The target was a response regulator from Aliikangiella, and the sequence shown may be one domain of it.

Target sequence: MHLLVADDNEINLRVACAYLKALGIPAESIHTASNGREATELCDQQDFDLIFMDIQMPEVDGIEATRQILKNKEIKPAIVALTANTSEEAEREYRKAGMQMVLHKPVNKSAFMSALKLAQTT

Starting binder: SLEINLAVLRQLELNERKVLRKAMAKAKSPEERERVIRERRSEFGDVISHFMREVRELRRARREAQQ

Structure prediction before any mutation:
């Protein structure tokens, strides 16, 4: 299983990795991107089973990155939004872009576990 | 770096505090509240233990590389 975590904040990337490692994910299976462009470029180079996509990133945001990845990939990753925005309107927008799950910040170990279970059943 | 590791620890603690508060607000009985507290402590302790083991291993490796 190959995972991608995309967030423009290094602390957020490290926190997500800490939760994933506590869930038994090997460090070598976890890839990180510091912006939406880097996330899209990594997806062009390899297939990921699951992507944790922060929404608010400069230049290429998580919604636009999601659209590009899902348009360009024959084997589609499961994409999970990470967001502080709790509005139902935002959640509908994320799901319209093709995100399969929305995790509201602050996230925890069980939230990441739910996303991992989703990726394992698809 | 040490500064980044401390910031990660602070963020993990803040996350746990918010999650616990939210779960406690949804608990419908004293028994449910006790269960939530036990589960949150166990999960948080596990995450912190894994993270701290990694930090200690990196510090040990740096000491050995400097010898």

All structures and all changes in binding reported here were computed by a structure prediction model; none was measured in the laboratory.

## Round 1: L12W

The first mutation, L12W, replaced a leucine in helix 1 of the binder with tryptophan, and it was predicted to destabilize the complex severely. The starting design therefore remained the reference. In that design, the binder's Leu12 rested against Tyr19 of the target, a contact between two largely nonpolar side chains. The tryptophan variant gave no dependable placement of the binder, so its new contacts could not be read. Tryptophan is also nonpolar but much larger than leucine, and a likely reason is that the space beside Tyr19 did not accommodate the extra bulk.

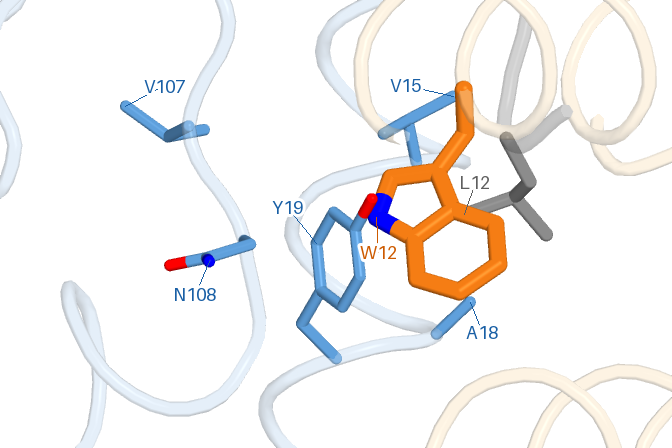
L12W laid onto the earlier design's pose, with the old side chain in gray, the new one in orange and target residues Val15, Ala18, Tyr19, Val107 and Asn108 in blue. Dashes in these pictures mark polar contacts in a single prediction; some don't hold up in repeat predictions, and the text doesn't count them.

## Round 2: E16D and R21Q

Two mutations in helix 1 were made together, E16D and R21Q, and the pair was predicted to stabilize the complex. The gain was a plain one, and both mutations were carried into the new reference. Neither position explained it through contacts: Glu16 and Arg21 had no steady partner on the target, and neither did Asp16 or Gln21. E16D kept the negative charge on a shorter side chain, whereas R21Q removed a positive charge. Because the two were changed at once, the improvement could not be assigned to either, and the modelled contacts left its cause open.

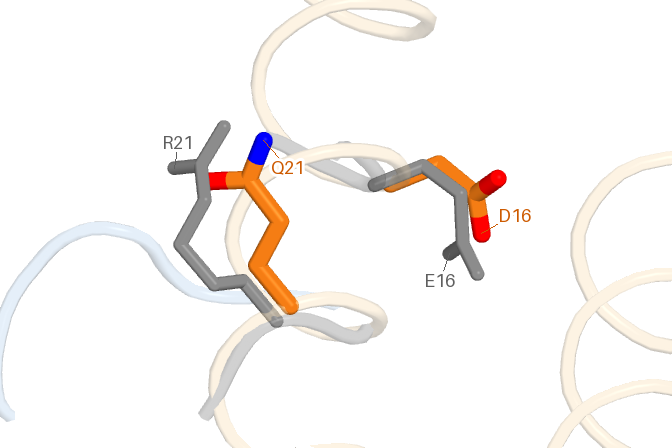
E16D and R21Q in helix 1 of the binder, with no target residue close enough to be drawn.

## Round 3: N15F and K22I

N15F and K22I, both in helix 1, came next, and the double mutant scored far below the reference, which stayed as it was. Asn15 had been a busy residue: its side chain hydrogen-bonded to the target's Tyr19 and to the backbone of Val107, and it also lay against Pro106. Lys22 had only marginal contact with the target's Lys105 and Pro106. With both changed, the model no longer offered a trustworthy pose. Phenylalanine has a nonpolar side chain that cannot replace asparagine's hydrogen bonds, which may have contributed to the predicted loss. The round did not separate that effect from any caused by K22I.

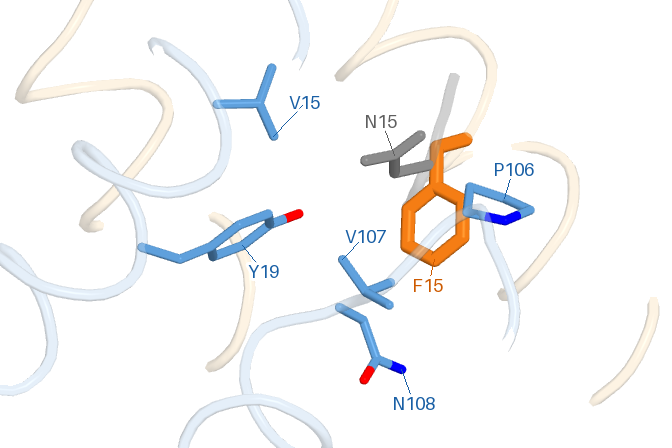
N15F on helix 1 of the binder, with target residues Val15, Tyr19, Pro106, Val107 and Asn108.

## Round 4: Q11W

Q11W was tested alone, and the complex was predicted to be strongly destabilized by it. The reference did not change. Gln11, in helix 1 of the binder, had packed against Ile11 and Val15 of the target. Those neighbors are nonpolar, so a large aromatic side chain might have seemed compatible with them on chemical character alone. The variant nevertheless lost a reliable binding pose, and what Trp11 would have touched remained unknown. Size offers one tentative explanation, since tryptophan is considerably bulkier than glutamine and may not have fitted at this position.

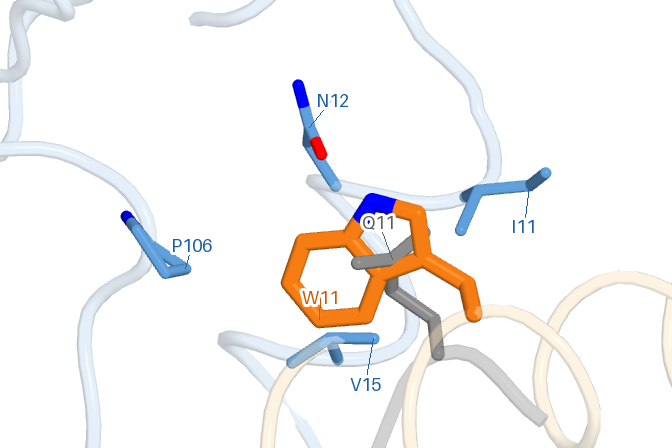
Q11W on helix 1 of the binder, with target residues Ile11, Asn12, Val15 and Pro106.

## Round 5: L12F and E54D

This round paired L12F in helix 1 with E54D in helix 2, and the result scored far below the reference, which was retained. Leu12 now packed on both Ala18 and Tyr19 of the target. At the other position, Glu54 lay along the target's Lys21 and formed a salt bridge with it. No firm pose emerged for the double mutant. E54D preserved the negative charge but shortened the side chain, while L12F put a larger, aromatic group in place of leucine. The added bulk at position 12 may have been poorly tolerated, as seemed possible for tryptophan there, but the contribution of E54D was not isolated.

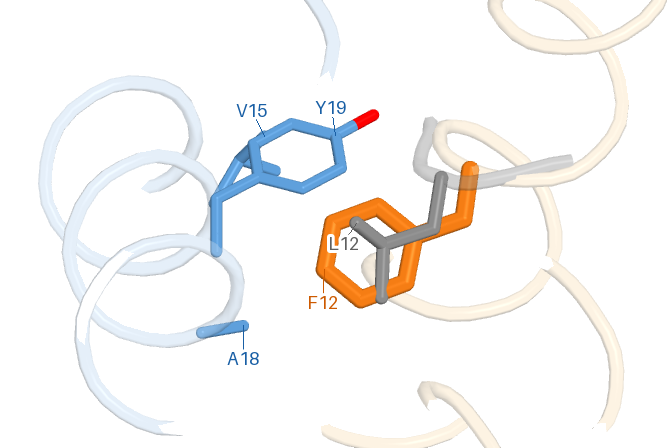
L12F laid onto the earlier design's pose, with target residues Val15, Ala18 and Tyr19.

## Round 6: Q11R, L12A and E54N

Three mutations were combined: Q11R and L12A in helix 1, and E54N in helix 2. Together they were predicted to destabilize the complex by a wide margin, and the reference was kept. The residues they replaced made nonpolar contacts with the target's Ile11 and Val15 (Gln11) and with Ala18 and Tyr19 (Leu12), as well as the salt bridge to Lys21 (Glu54). The model could not place the triple mutant with confidence. Asparagine carries no charge and so could not have kept the salt bridge, and this may have been part of the loss. Alanine also offered much less surface than leucine, and no single change could be held responsible.

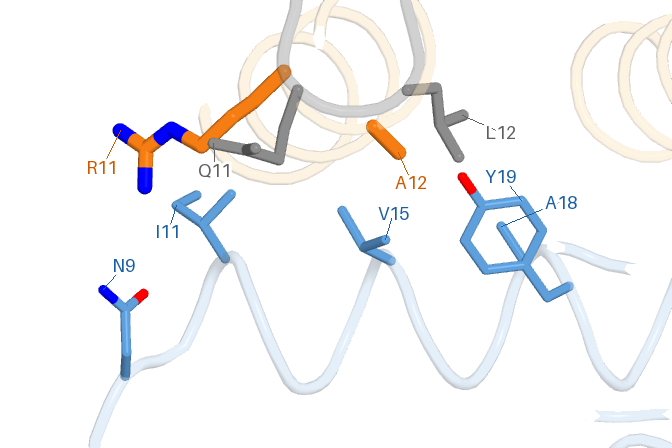
L12A and Q11R laid onto the earlier design's pose, with target residues Asn9, Ile11, Val15, Ala18 and Tyr19.

## Round 7: E43G and V47E

Helix 2 of the binder received both mutations here, E43G and V47E. The variant scored far below the reference, so neither was kept. Glu43 had hydrogen-bonded to Asn108 and Ser110 of the target and to the backbone of Lys109, and it also packed on Lys109. Val47 sat against the target's Tyr19, Ala22 and Lys109. After the change, no credible interface was modelled. Glycine has no side chain with which to replace glutamate's contacts, and glutamate brought a charge to a site where valine had made nonpolar contact. Either change could plausibly have been harmful, and the round did not distinguish them.

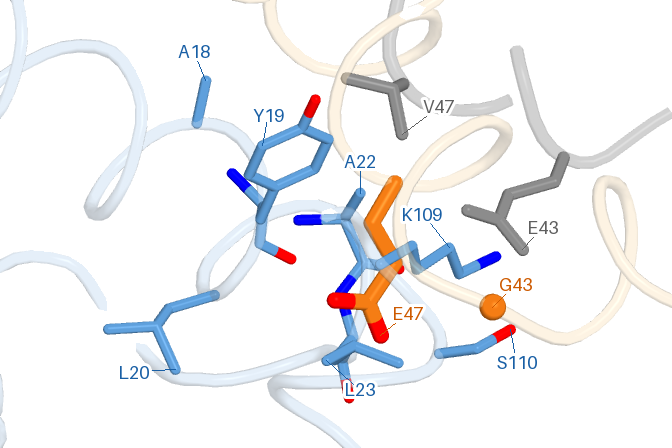
V47E and E43G laid onto the earlier design's pose, with target residues Ala18, Tyr19, Leu20, Ala22, Leu23, Lys109 and Ser110.

## Round 8: V8D

V8D, a single mutation in helix 1, was predicted to destabilize the complex greatly, and the reference stood. Val8 had packed on the target's Ile11, Arg14 and Val15. Aspartate is close to valine in size but carries a negative charge, which makes this a fairly direct test of polarity. The binder could no longer be placed with confidence. The likely reason is that a charged group was unfavorable next to Ile11 and Val15, and that the nearby positive charge of Arg14 did not make up for it.

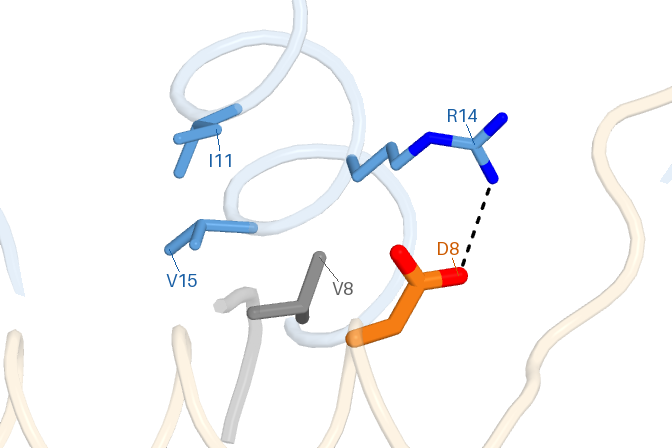
V8D on helix 1 of the binder, with target residues Ile11, Arg14 and Val15.

## Round 9: K18R and V19F

K18R and V19F, neighbors in helix 1, were introduced together and scored below the reference. The loss was plain but not drastic, and the reference was unchanged. This time the pose could be read. Arg18 packed on the target's Pro106 just as Lys18 had, and its positive charge was conserved. Phe19 touched Pro106, Val107 and Asn108, whereas Val19 had reached only Asn108. The listed contacts had therefore grown while the predicted binding weakened, so they did not explain the result. More contact at this edge of the interface was not sufficient for a better design.

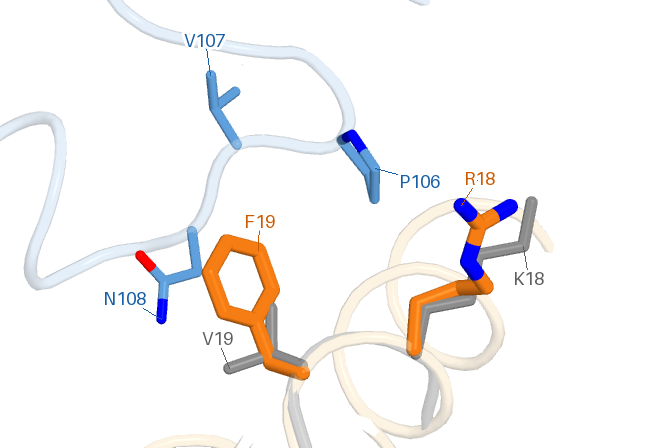
V19F and K18R on helix 1 of the binder, with target residues Pro106, Val107 and Asn108.

## Round 10: E13A, R40E and E43N

E13A in helix 1 was combined with R40E and E43N in helix 2, and the triple mutant was predicted to stabilize the complex. All three mutations entered the new reference. Position 13 had no steady contact with the target before or after the change. Arg40 had only grazed Asn108 and Ser110, whereas Glu40 formed a hydrogen bond to Asn108. At position 43, asparagine kept the packing on Lys109 and the hydrogen bond to Ser110, but the bonds glutamate had made to Asn108 and to the backbone of Lys109 were gone. The new bond from Glu40 may have offset part of that loss. How much each mutation contributed remained unresolved.

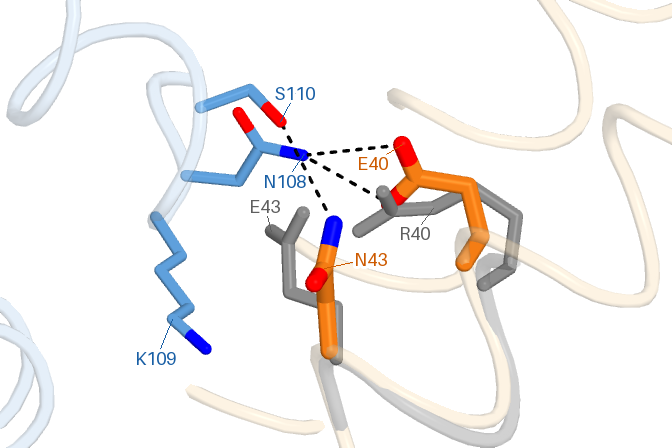
E43N and R40E on helix 2 of the binder, with target residues Asn108, Lys109 and Ser110.

## Round 11: I4A and V19A

Two nonpolar residues of helix 1 were trimmed by I4A and V19A, and the variant scored below the reference, which was not replaced. Ile4 had packed on the target's Arg14; Ala4 made only slight contact with Ile11 and Arg14. Val19 had packed on Pro106 and Asn108, and Ala19 kept only the second of these. The binder's Asn5 gained a hydrogen bond to Arg14, but this did not rescue the predicted binding. Alanine is smaller than either residue it replaced, so lost packing surface was a reasonable explanation, though the shares of the two positions were not separated.

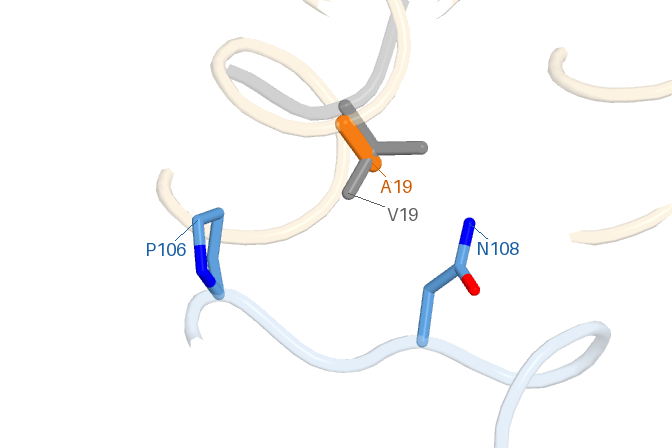
V19A on helix 1 of the binder, with target residues Pro106 and Asn108.

## Round 12: V8E, V19Q and H50F

V8E and V19Q in helix 1 were joined by H50F in helix 2, and a severe destabilization of the complex was predicted. The reference was left as it stood. Val8 had packed on the target's Ile11, Arg14 and Val15, Val19 on Pro106 and Asn108, and His50 on Ala22. None of the replacement contacts could be assigned, because the modelled pose was not reliable. V8E again placed a negative charge at position 8, where aspartate alone had been badly tolerated, so it may well have contributed. The effects of V19Q and H50F were not isolated.

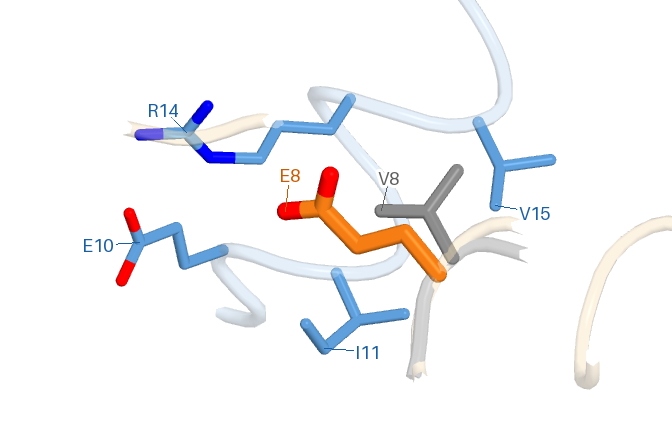
V8E laid onto the earlier design's pose, with target residues Glu10, Ile11, Arg14 and Val15.

## Round 13: L12G

L12G was made alone, and it scored far below the reference, which again stayed in place. Leu12 had been packing on the target's Tyr19. Glycine removed the side chain altogether, and no convincing pose was recovered. The probable reason was the loss of nonpolar surface against Tyr19. Together with the result for tryptophan, also tested alone, this suggested that position 12 was sensitive to side chains both much larger and much smaller than leucine.

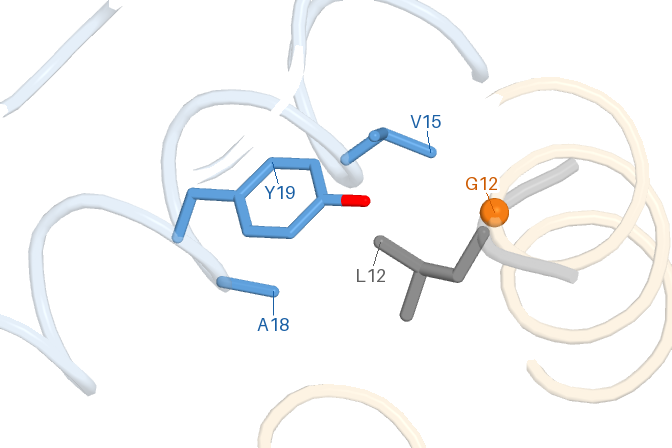
L12G on helix 1 of the binder, with target residues Val15, Ala18 and Tyr19.

## Round 14: A23K

A23K, a single mutation in helix 1, was predicted to stabilize the complex, and it became part of the reference. Ala23 had no steady contact with the target. Lys23 hydrogen-bonded to Ser110, and the binder's Val19 additionally came to pack on Val107. Since nothing else was changed, the plain gain belonged to this mutation. The most direct inference was that a long, polar side chain could use Ser110 where alanine could not.

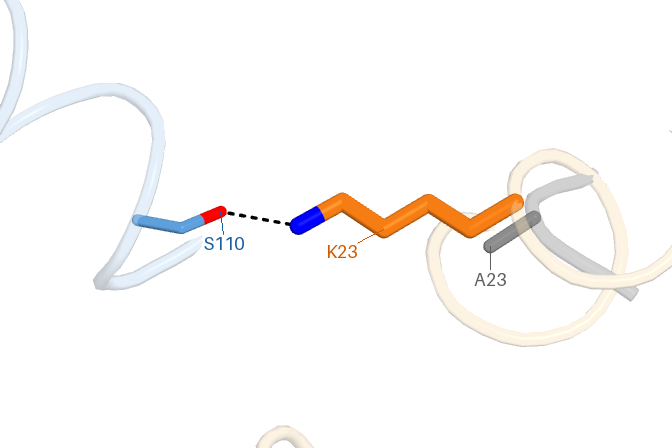
A23K on helix 1 of the binder, with target residue Ser110.

## Round 15: K23L and V47M

K23L in helix 1 and V47M in helix 2 were tried together, and the pair scored far below the reference, so Lys23 and Val47 were both retained. Leu23 had no steady contact, and the hydrogen bond from Lys23 to Ser110 disappeared, as expected for a side chain that cannot form one. Met47 packed on the target's Ala18, Tyr19 and Ala22 but no longer on Lys109, which Val47 had touched. Losses also appeared elsewhere: Leu12 let go of Ala18, Val19 of Val107, and Glu40 of its hydrogen bond to Asn108. The drop was consistent with this broad loosening, but it could not be divided between the two mutations.

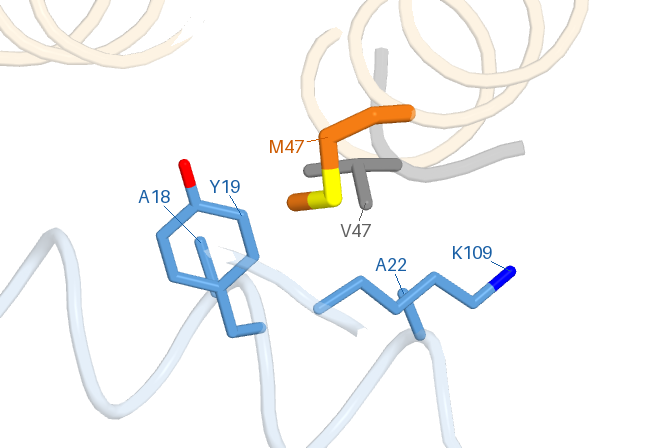
V47M on helix 2 of the binder, with target residues Ala18, Tyr19, Ala22 and Lys109.

## Round 16: A7K and K26A

A7K and K26A, both in helix 1, were made together and left the predicted binding essentially unchanged. They were not carried forward. Ala7 had packed on the target's Ile11, and Lys7 did the same, perhaps through the nonpolar part of its long side chain. Position 26 had no steady contact with either residue. The pair was neutral overall, although small opposing effects could not be excluded.

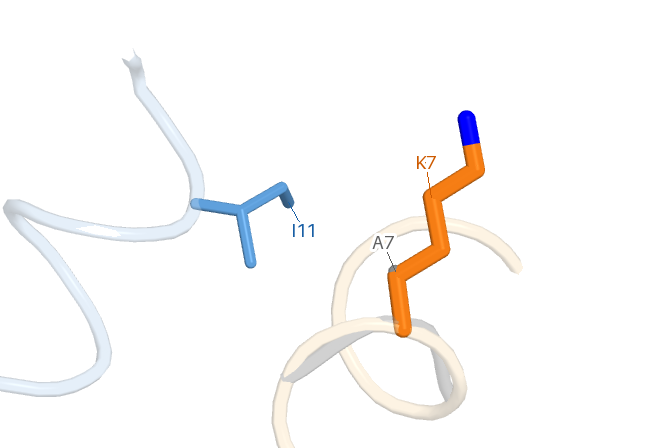
A7K on helix 1 of the binder, with target residue Ile11.

## The final design

The best design overall was the reference established by A23K. It carried E13A, E16D, R21Q, A23K, R40E and E43N, and it was predicted to bind far better than the starting binder, with a confidently modelled interface.

Final binder: SLEINLAVLRQLALNDRKVLQKKMAKAKSPEERERVIREERSNFGDVISHFMREVRELRRARREAQQ

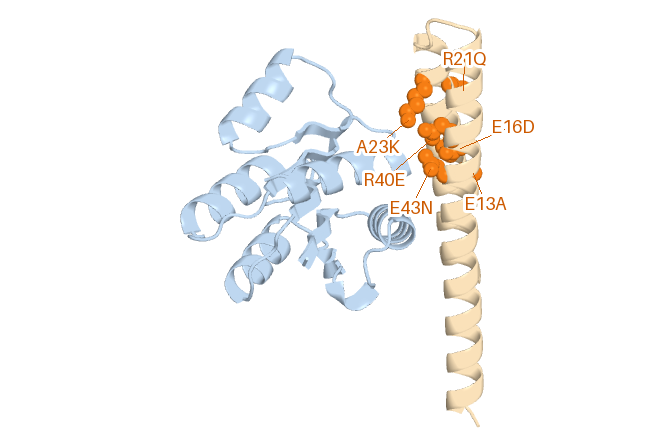
The whole final complex, with the target in pale blue, the binder in pale orange and the side chains that differ from the start as orange spheres.

## What this target wanted from a binder

The predictions favored a nonpolar core on helix 1 of the binder. Leucine at position 12, against the target's Ala18 and Tyr19, was the clearest requirement: tryptophan and glycine each failed alone, and phenylalanine and alanine failed in combinations. Position 8 favored valine beside Ile11, Arg14 and Val15, and acidic residues there were best avoided. Position 11 did not accept tryptophan, and arginine also failed there, though only alongside other changes.

Around this core, polar side chains suited the target's loop and the residues just after it. Lysine at position 23, reaching Ser110, had the best-supported benefit. Glutamate at position 40 and asparagine at position 43 came with a gain, but were never separated. Asn15, bonded to Tyr19 and the backbone of Val107, was probably worth keeping.

On helix 2, the evidence was less direct. Val47 packed on Tyr19, Ala22 and Lys109, and neither glutamate nor methionine served there in combination. Glu54, paired with Lys21, was replaced only in failing combinations, so keeping its charge and length was the cautious choice. Valine at position 19 likewise outlasted phenylalanine, alanine and glutamine, none of them tested alone.

The predictions thus favored keeping the nonpolar core at its existing size, keeping charge out of it, and seeking gains from polar residues at its edge. They also advised against judging a mutation by added contact alone.